# Designing a minibinder for a PemK/MazF family toxin

The target is a type II toxin-antitoxin system PemK/MazF family toxin from Alphaproteobacteria.

Target sequence: MTGYDRYDVLTALFPFVDIPQRKPRPILVLSTAAFNAAHGHLIAAMITTGAGSRWPSDHAIADLAAAGLQHPSVIRWKLFTLGFGQIGRRIGALAEAERHAVRARLDAILYGAPEATAPAHPGARAQPEDP

Starting binder: MSPRERAEYYKKEYGKEGLIDILVALLSDDEDDEDDEYFMRLTLETELDSDEPDFRFAEIILEQAQ

The predicted pose of the binder on its target:
Amino acid sequence: MTGYDRYDVLTALFPFVDIPQRKPRPILVLSTAAFNAAHGHLIAAMITTGAGSRWPSDHAIADLAAAGLQHPSVIRWKLFTLGFGQIGRRIGALAEAERHAVRARLDAILYGAPEATAPAHPGARAQPEDP
Amino acid sequence: MSPRERAEYYKKEYGKEGLIDILVALLSDDEDDEDDEYFMRLTLETELDSDEPDFRFAEIILEQAQ
Repeated sequence: MTGYDRYDVLTALFPFVDIPQRKPRPILVLSTAAFNAAHGHLIAAMITTGAGSRWPSDHAIADLAAAGLQHPSVIRWKLFTLGFGQIGRRIGALAEAERHAVRARLDAILYGAPEATAPAHPGARAQPEDP
Repeated sequence: MSPRERAEYYKKEYGKEGLIDILVALLSDDEDDEDDEYFMRLTLETELDSDEPDFRFAEIILEQAQ
């Protein structure tokens, strides 16, 4: 089955913690195609303009056209699992040039700063690891 | 009238923009959040803007409101 893949930008009915209704908006797929196809669900982050609020962790989308967007937009790290019944259509994908930064931000959010390469602190050194 | 039939009726009677206005009103809270409304309209227009509009989102939104 052709399906949804990581970094696709889709239209969806997206849930919000504080209200009972889902609201339509674009979303960024974070889960792999294998996971999505196997479960009929995908894990996604919200896309929003950020005009009314800002989160320090927002990723401003640089290549809007690749993402199928025409207005300044950010990836906001409100993450939900969505069943395919909540998905509309694919409108684009996050540009290749942005994927490493987005991946790194998600990793930091979920797992903290990378353990392998903490910068040396003044006057003290951690045991060197593969930096 | 089922939520699907209501969505189709609203689009017929009030046009695509009228249906979208109804749906956005049902989803709006008391806070003025232009951010929410912009993407709600963009997404709904995406689904409804064709010769064969997709009413799935409209149907779900109307069902939620009942």

All structures and outcomes here are computed, and none has been tested by experiment.

## 1. T46V

What does T46V, in the binder's third helix, do to the starting design?

Result: Predicted affinity is essentially unchanged. Valine keeps threonine's packing on target T11 and R89 and also reaches I91, so the hydroxyl seems dispensable. The starting design remains the running best.

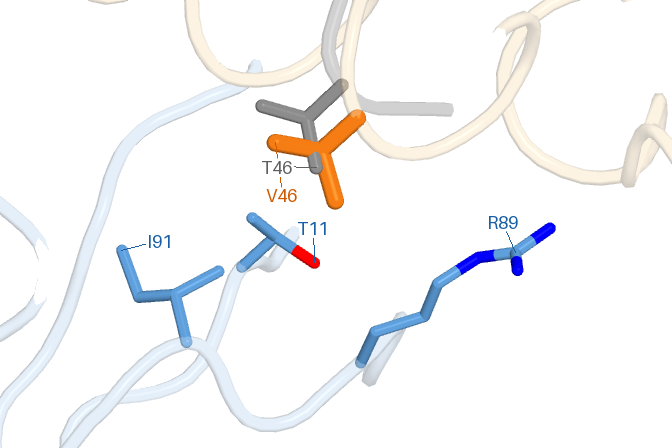
T46V near target T11, R89 and I91, with the old side chain gray, the new one orange and target residues blue. Here and below, any dashes link polar atoms that lie close in one sampled model; the description keeps to bonds found in a majority of the models.

## 2. T46E and F57T

What happens when T46E is paired with F57T in the fourth helix?

Result: Predicted affinity falls sharply, and the binder finds no reliable placement. F57 had covered target T11, A12, L13, Q86, I87 and G88. Threonine may be too small for that patch, though the new charge at 46 could also contribute.

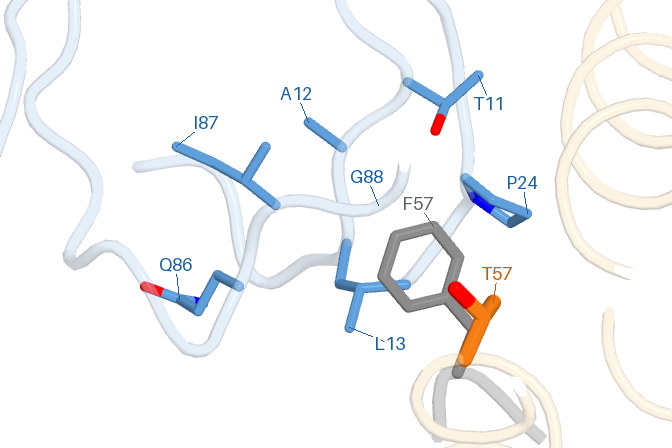
F57T with target T11 to L13 and Q86 to G88.

## 3. D30S

How does the loop substitution D30S fare?

Result: The variant is predicted to bind more tightly and becomes the running best. D30 had no lasting contact, whereas serine hydrogen-bonds to target D18 and packs against I19. Binder D32 also gains a salt bridge to target K78. Removing a negative charge may let the loop approach D18.

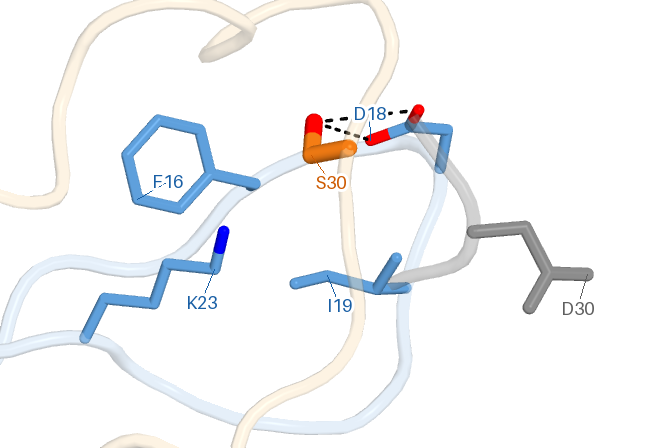
D30S, with the old binder laid onto the new pose, beside target F16, D18, I19 and K23.

## 4. Y38R

What follows from Y38R in the third helix?

Result: The predicted effect is strongly negative. Both side chains touch target H71, but the binder loop loses its hold on D18 and I19. An aromatic ring may suit H71 better than a flexible, charged chain, though the contacts alone do not explain the drop.

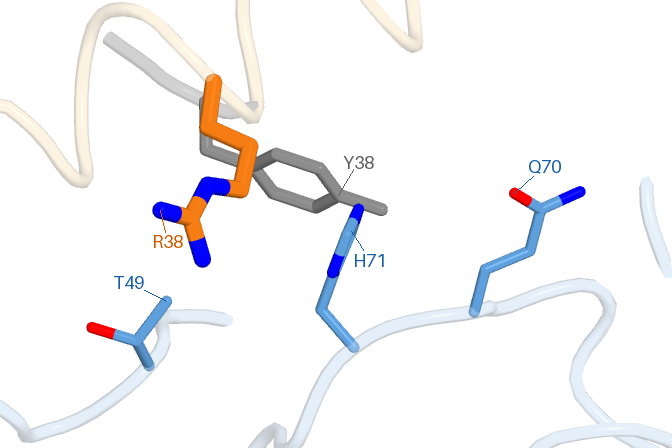
Y38R near target T49, Q70 and H71.

## 5. S28P

Does S28P, in the second helix, change anything?

Result: Predicted affinity holds level, and the running best stands. Proline trades a hydrogen bond to target Q21 for packing on I19 and Q21, keeping the backbone bond to K23. The exchange appears even.

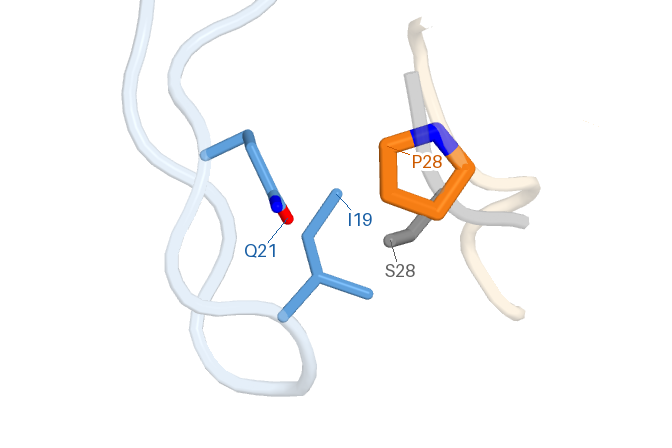
S28P beside target I19 and Q21.

## 6. D36Q

What is the effect of D36Q in the loop before the third helix?

Result: Predicted affinity falls steeply. Aspartate formed a salt bridge with target K23, while neutral glutamine only grazes K23 and R25. The loop's contacts with D18 and I19 also vanish. A short, acidic side chain seems to suit this basic region.

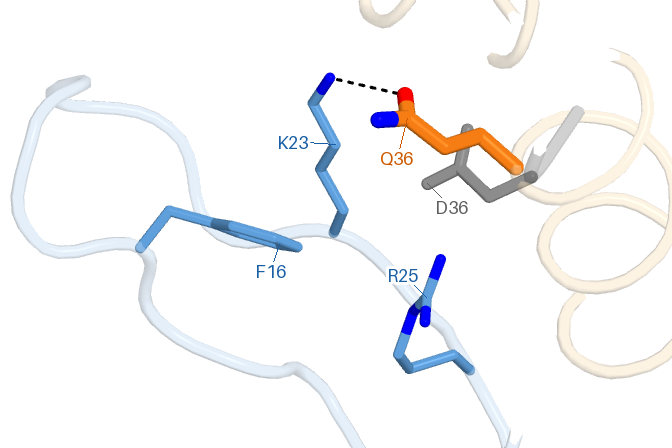
D36Q near target F16, K23 and R25.

## 7. D33Q, F39L and E52M

How do the loop substitutions D33Q and E52M combine with F39L in the third helix?

Result: The predicted effect is neutral, so none is kept. Q33 gives up salt bridges to target K23 and R25, and position 52 remains marginal. L39 retains phenylalanine's packing on target P26, I47, T48 and T49, losing only R25, which suggests a ring is optional there.

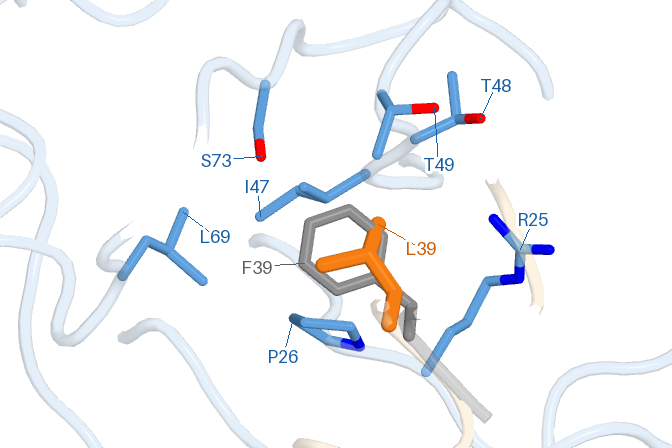
F39L with target R25, P26 and I47 to T49.

## 8. L44M and E47A

What do L44M and E47A do together in the third helix?

Result: The variant is predicted to bind much more weakly. Methionine rests on target P24 as leucine did, but alanine loses glutamate's hydrogen bond to T11 and salt bridge to R89. E47A is the likelier cause, although it is not tested alone.

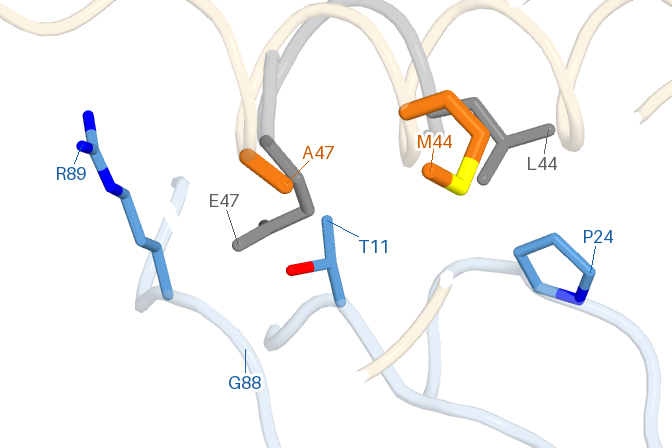
E47A and L44M with target T11, P24, G88 and R89.

## 9. F39H and T43V

How does the third helix respond to F39H and T43V?

Result: Predicted affinity rises, giving a new running best. Histidine still packs on target P26, T48 and T49, and adds hydrogen bonds to S73 and the T49 backbone. Valine preserves packing on T11, P24 and R25 without threonine's backbone-directed hydrogen bond. Binder D36 now bonds to target T48 and T49. These gains may outweigh the lost D18 contacts, but neither substitution can be credited alone.

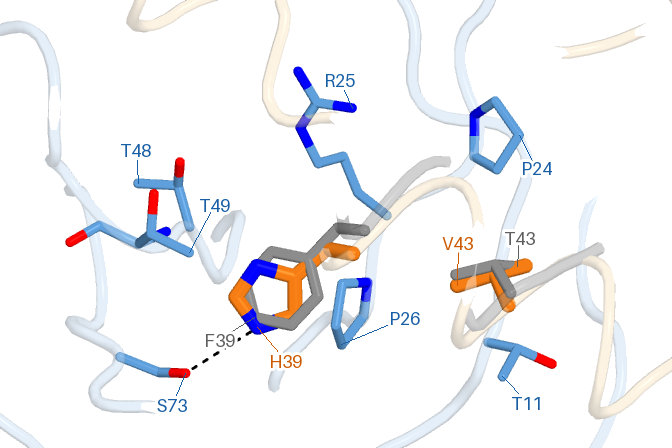
F39H and T43V with target T11, P24 to P26, T48, T49 and S73.

## 10. V43I, E47I and R56K

What comes of V43I and E47I, plus R56K in the fourth helix?

Result: The predicted effect is negative. I43 extends to target P26, but I47 cannot bond to T11 or pair with R89. Lysine keeps arginine's hydrogen bond to the target I87 backbone and loses the one to G85. Lost polar contacts probably outweigh the extra packing.

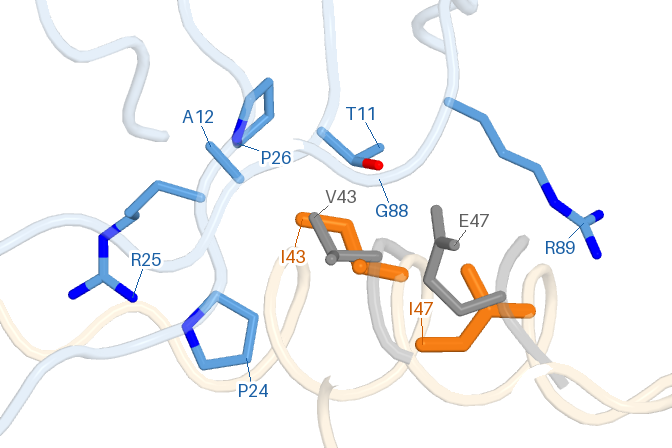
V43I and E47I with target T11, P24 to P26, G88 and R89.

## 11. D36T and F57Y

What happens with D36T and F57Y?

Result: Predicted affinity falls a long way. Threonine loses aspartate's hydrogen bonds to target T48 and T49. Tyrosine bonds to the backbone of target L13, Q86 and G88 but packs only on A12 and L13. Either change could be responsible.

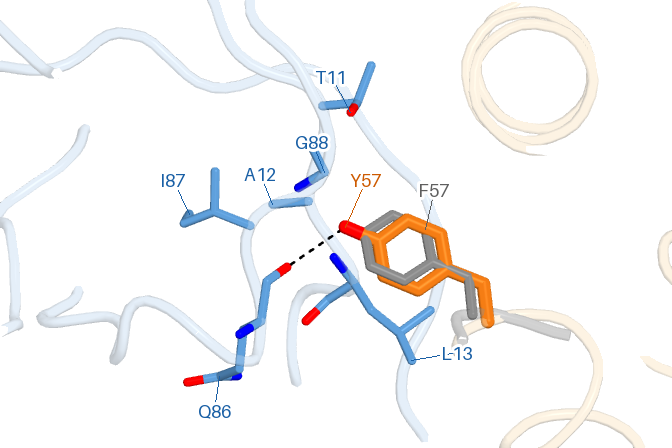
F57Y with target T11 to L13 and Q86 to G88.

## 12. Y38V, M40I and F57Q

How do Y38V, M40I and F57Q fare as a set?

Result: The predicted effect is heavily negative. I40 keeps methionine's contact with target P24, but V38 no longer reaches T49, and Q57 retains only L13 from phenylalanine's broad patch. Removing both rings plausibly leaves too little surface covered.

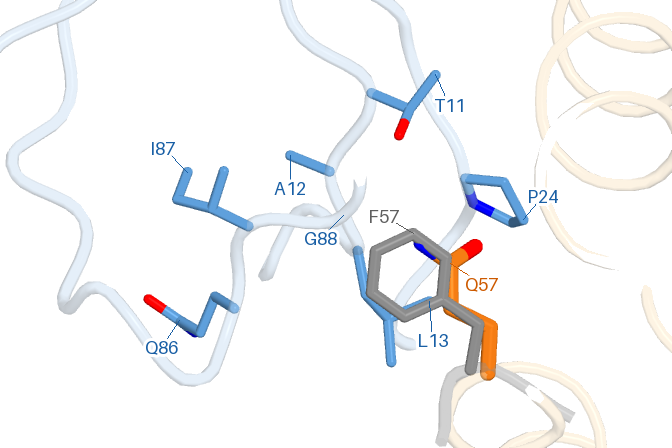
F57Q with target T11 to L13, P24 and Q86 to G88.

## 13. D33L, D36L and H39Q

What follows from D33L, D36L and H39Q?

Result: Predicted affinity falls drastically, with no dependable model of the complex. Leucines cannot reproduce D33's salt bridge to target K78 or D36's hydrogen bonds to T48 and T49. Glutamine also removes the ring beside target P26 and S73. Their separate contributions are unknown.

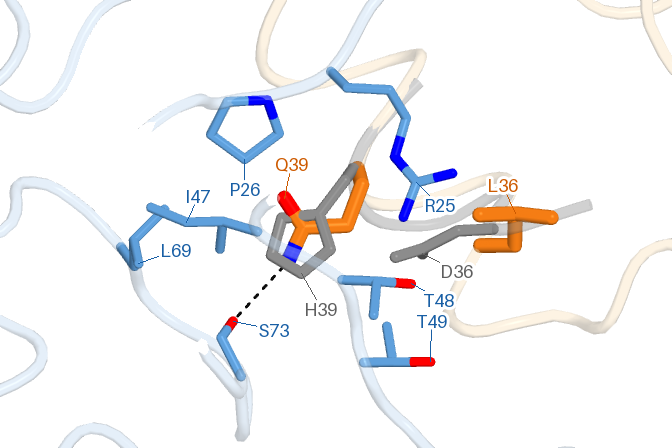
H39Q and D36L with target R25, P26, I47 to T49 and S73.

## 14. E47R and F57V

What do E47R and F57V do?

Result: This variant is predicted to bind far more weakly, and its position on the target is uncertain. Arginine replaces the acidic partner of target R89 with a like charge, while valine probably covers too little of the neighboring patch around L13.

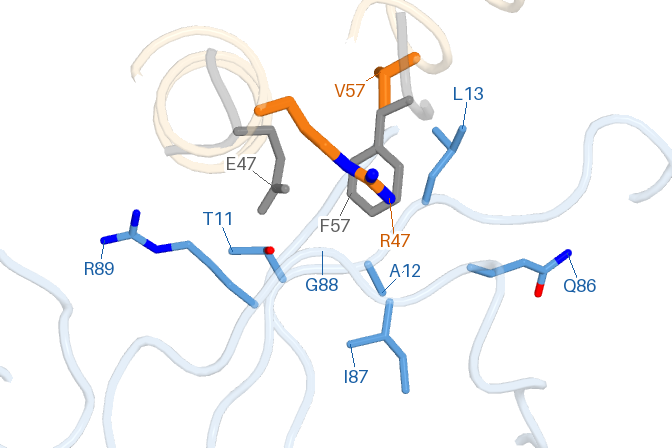
F57V and E47R with target T11 to L13 and Q86 to R89.

## 15. L42Y and F57N

How does L42Y, in the third helix, fare alongside F57N?

Result: The predicted effect is strongly negative. L42 only skimmed the target, whereas tyrosine packs on G68, L69 and Q70 and bonds to the G68 backbone. Asparagine bonds to the target backbone at A12 and F14 but abandons Q86 to G88. Losing that packing seems the likelier cause.

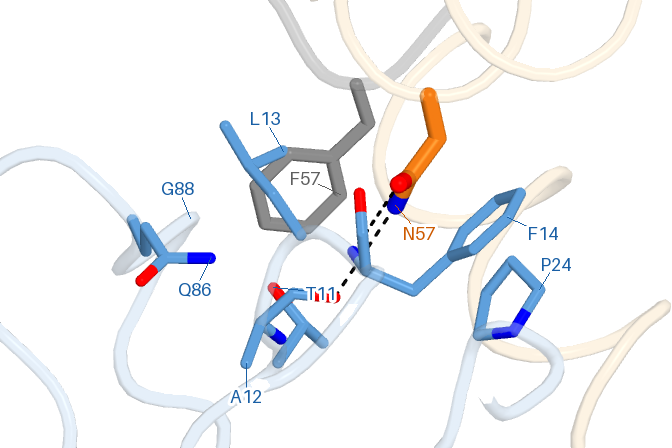
F57N with target T11 to F14, P24, Q86 and G88.

## 16. D29Q, L42Y and I60V

What if L42Y comes with D29Q in the second helix and I60V in the fourth?

Result: Predicted affinity rises, and all three enter the running best. Y42 again reaches target Q70 and the G68 backbone. Q29 makes no stable contact, and V60 touches target L13 as isoleucine did. Tyrosine is a plausible but unproven source of the gain, and its tolerance here points to F57N as the previous variant's problem.

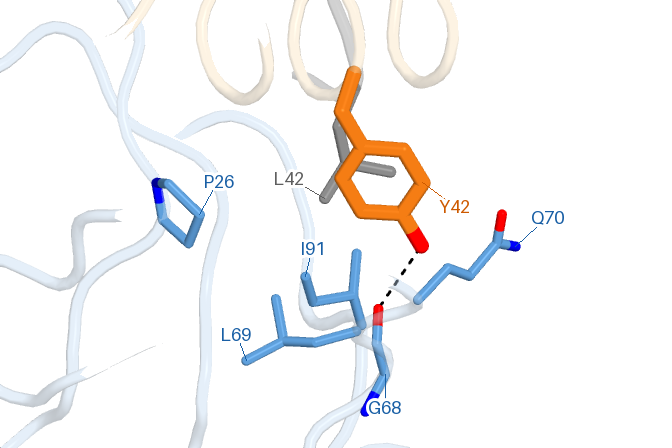
L42Y with target P26, G68 to Q70 and I91.

## 17. E31P and D35N

What is the effect of the loop substitutions E31P and D35N?

Result: The variant is predicted to bind more tightly and becomes the running best. Position 31 still just brushes target I19 and K23, while position 35 shifts its faint contact from R25 to G52. These contacts do not explain the gain, though proline may stiffen the loop.

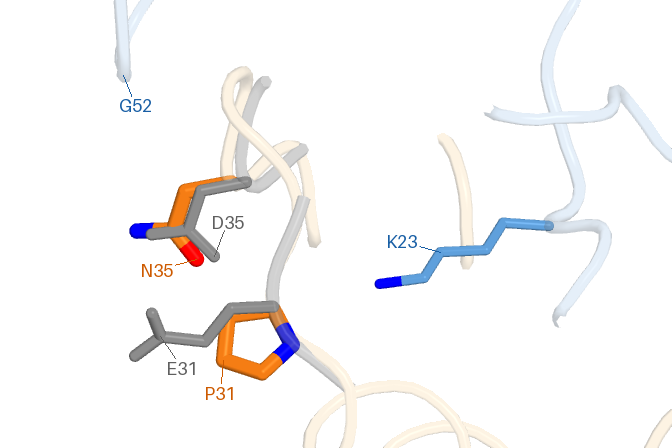
E31P and D35N near target K23 and G52.

## What this target wants from a binder

The overall best carries D29Q, D30S, E31P, D35N, F39H, L42Y, T43V and I60V. It is predicted to bind far more tightly than the starting design, with a confidently modelled interface.

Final binder: MSPRERAEYYKKEYGKEGLIDILVALLSQSPDDENDEYHMRYVLETELDSDEPDFRFAEVILEQAQ

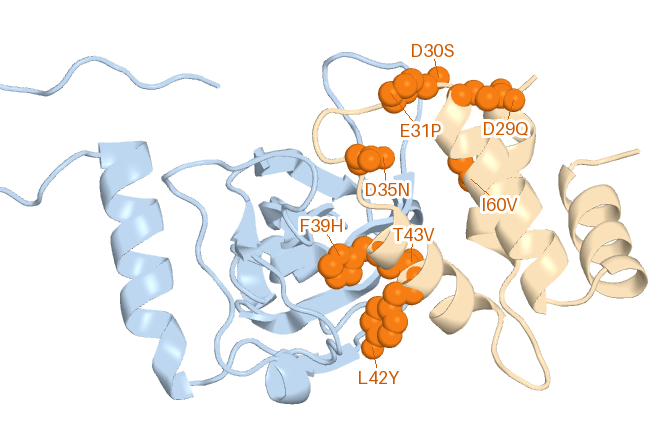
The final complex, with the target pale blue, the binder pale orange and side chains that differ from the start as orange spheres.

The predictions favor a hydrophobic center, with binder F57 spanning target T11 to L13 and Q86 to G88, and binder L27, V43, L44 and I61 around target P24. Every replacement of F57 accompanies a large predicted loss, though always alongside other substitutions.

They also favor well-placed acids. Binder E47 links target T11 and R89, D36 bonds to T48 and T49, and D32 to E34 engage the basic K23, R25, R76 and K78. At the edges, they favor binder Y38 against target H71, H39 by S73, Y42 near G68, and serine over aspartate at 30.

The predictions argue against replacing D36 or F57, removing or reversing the charge at 47, and putting arginine at 38. New hydrogen bonds at 57 do not rescue the variants that lose its packing.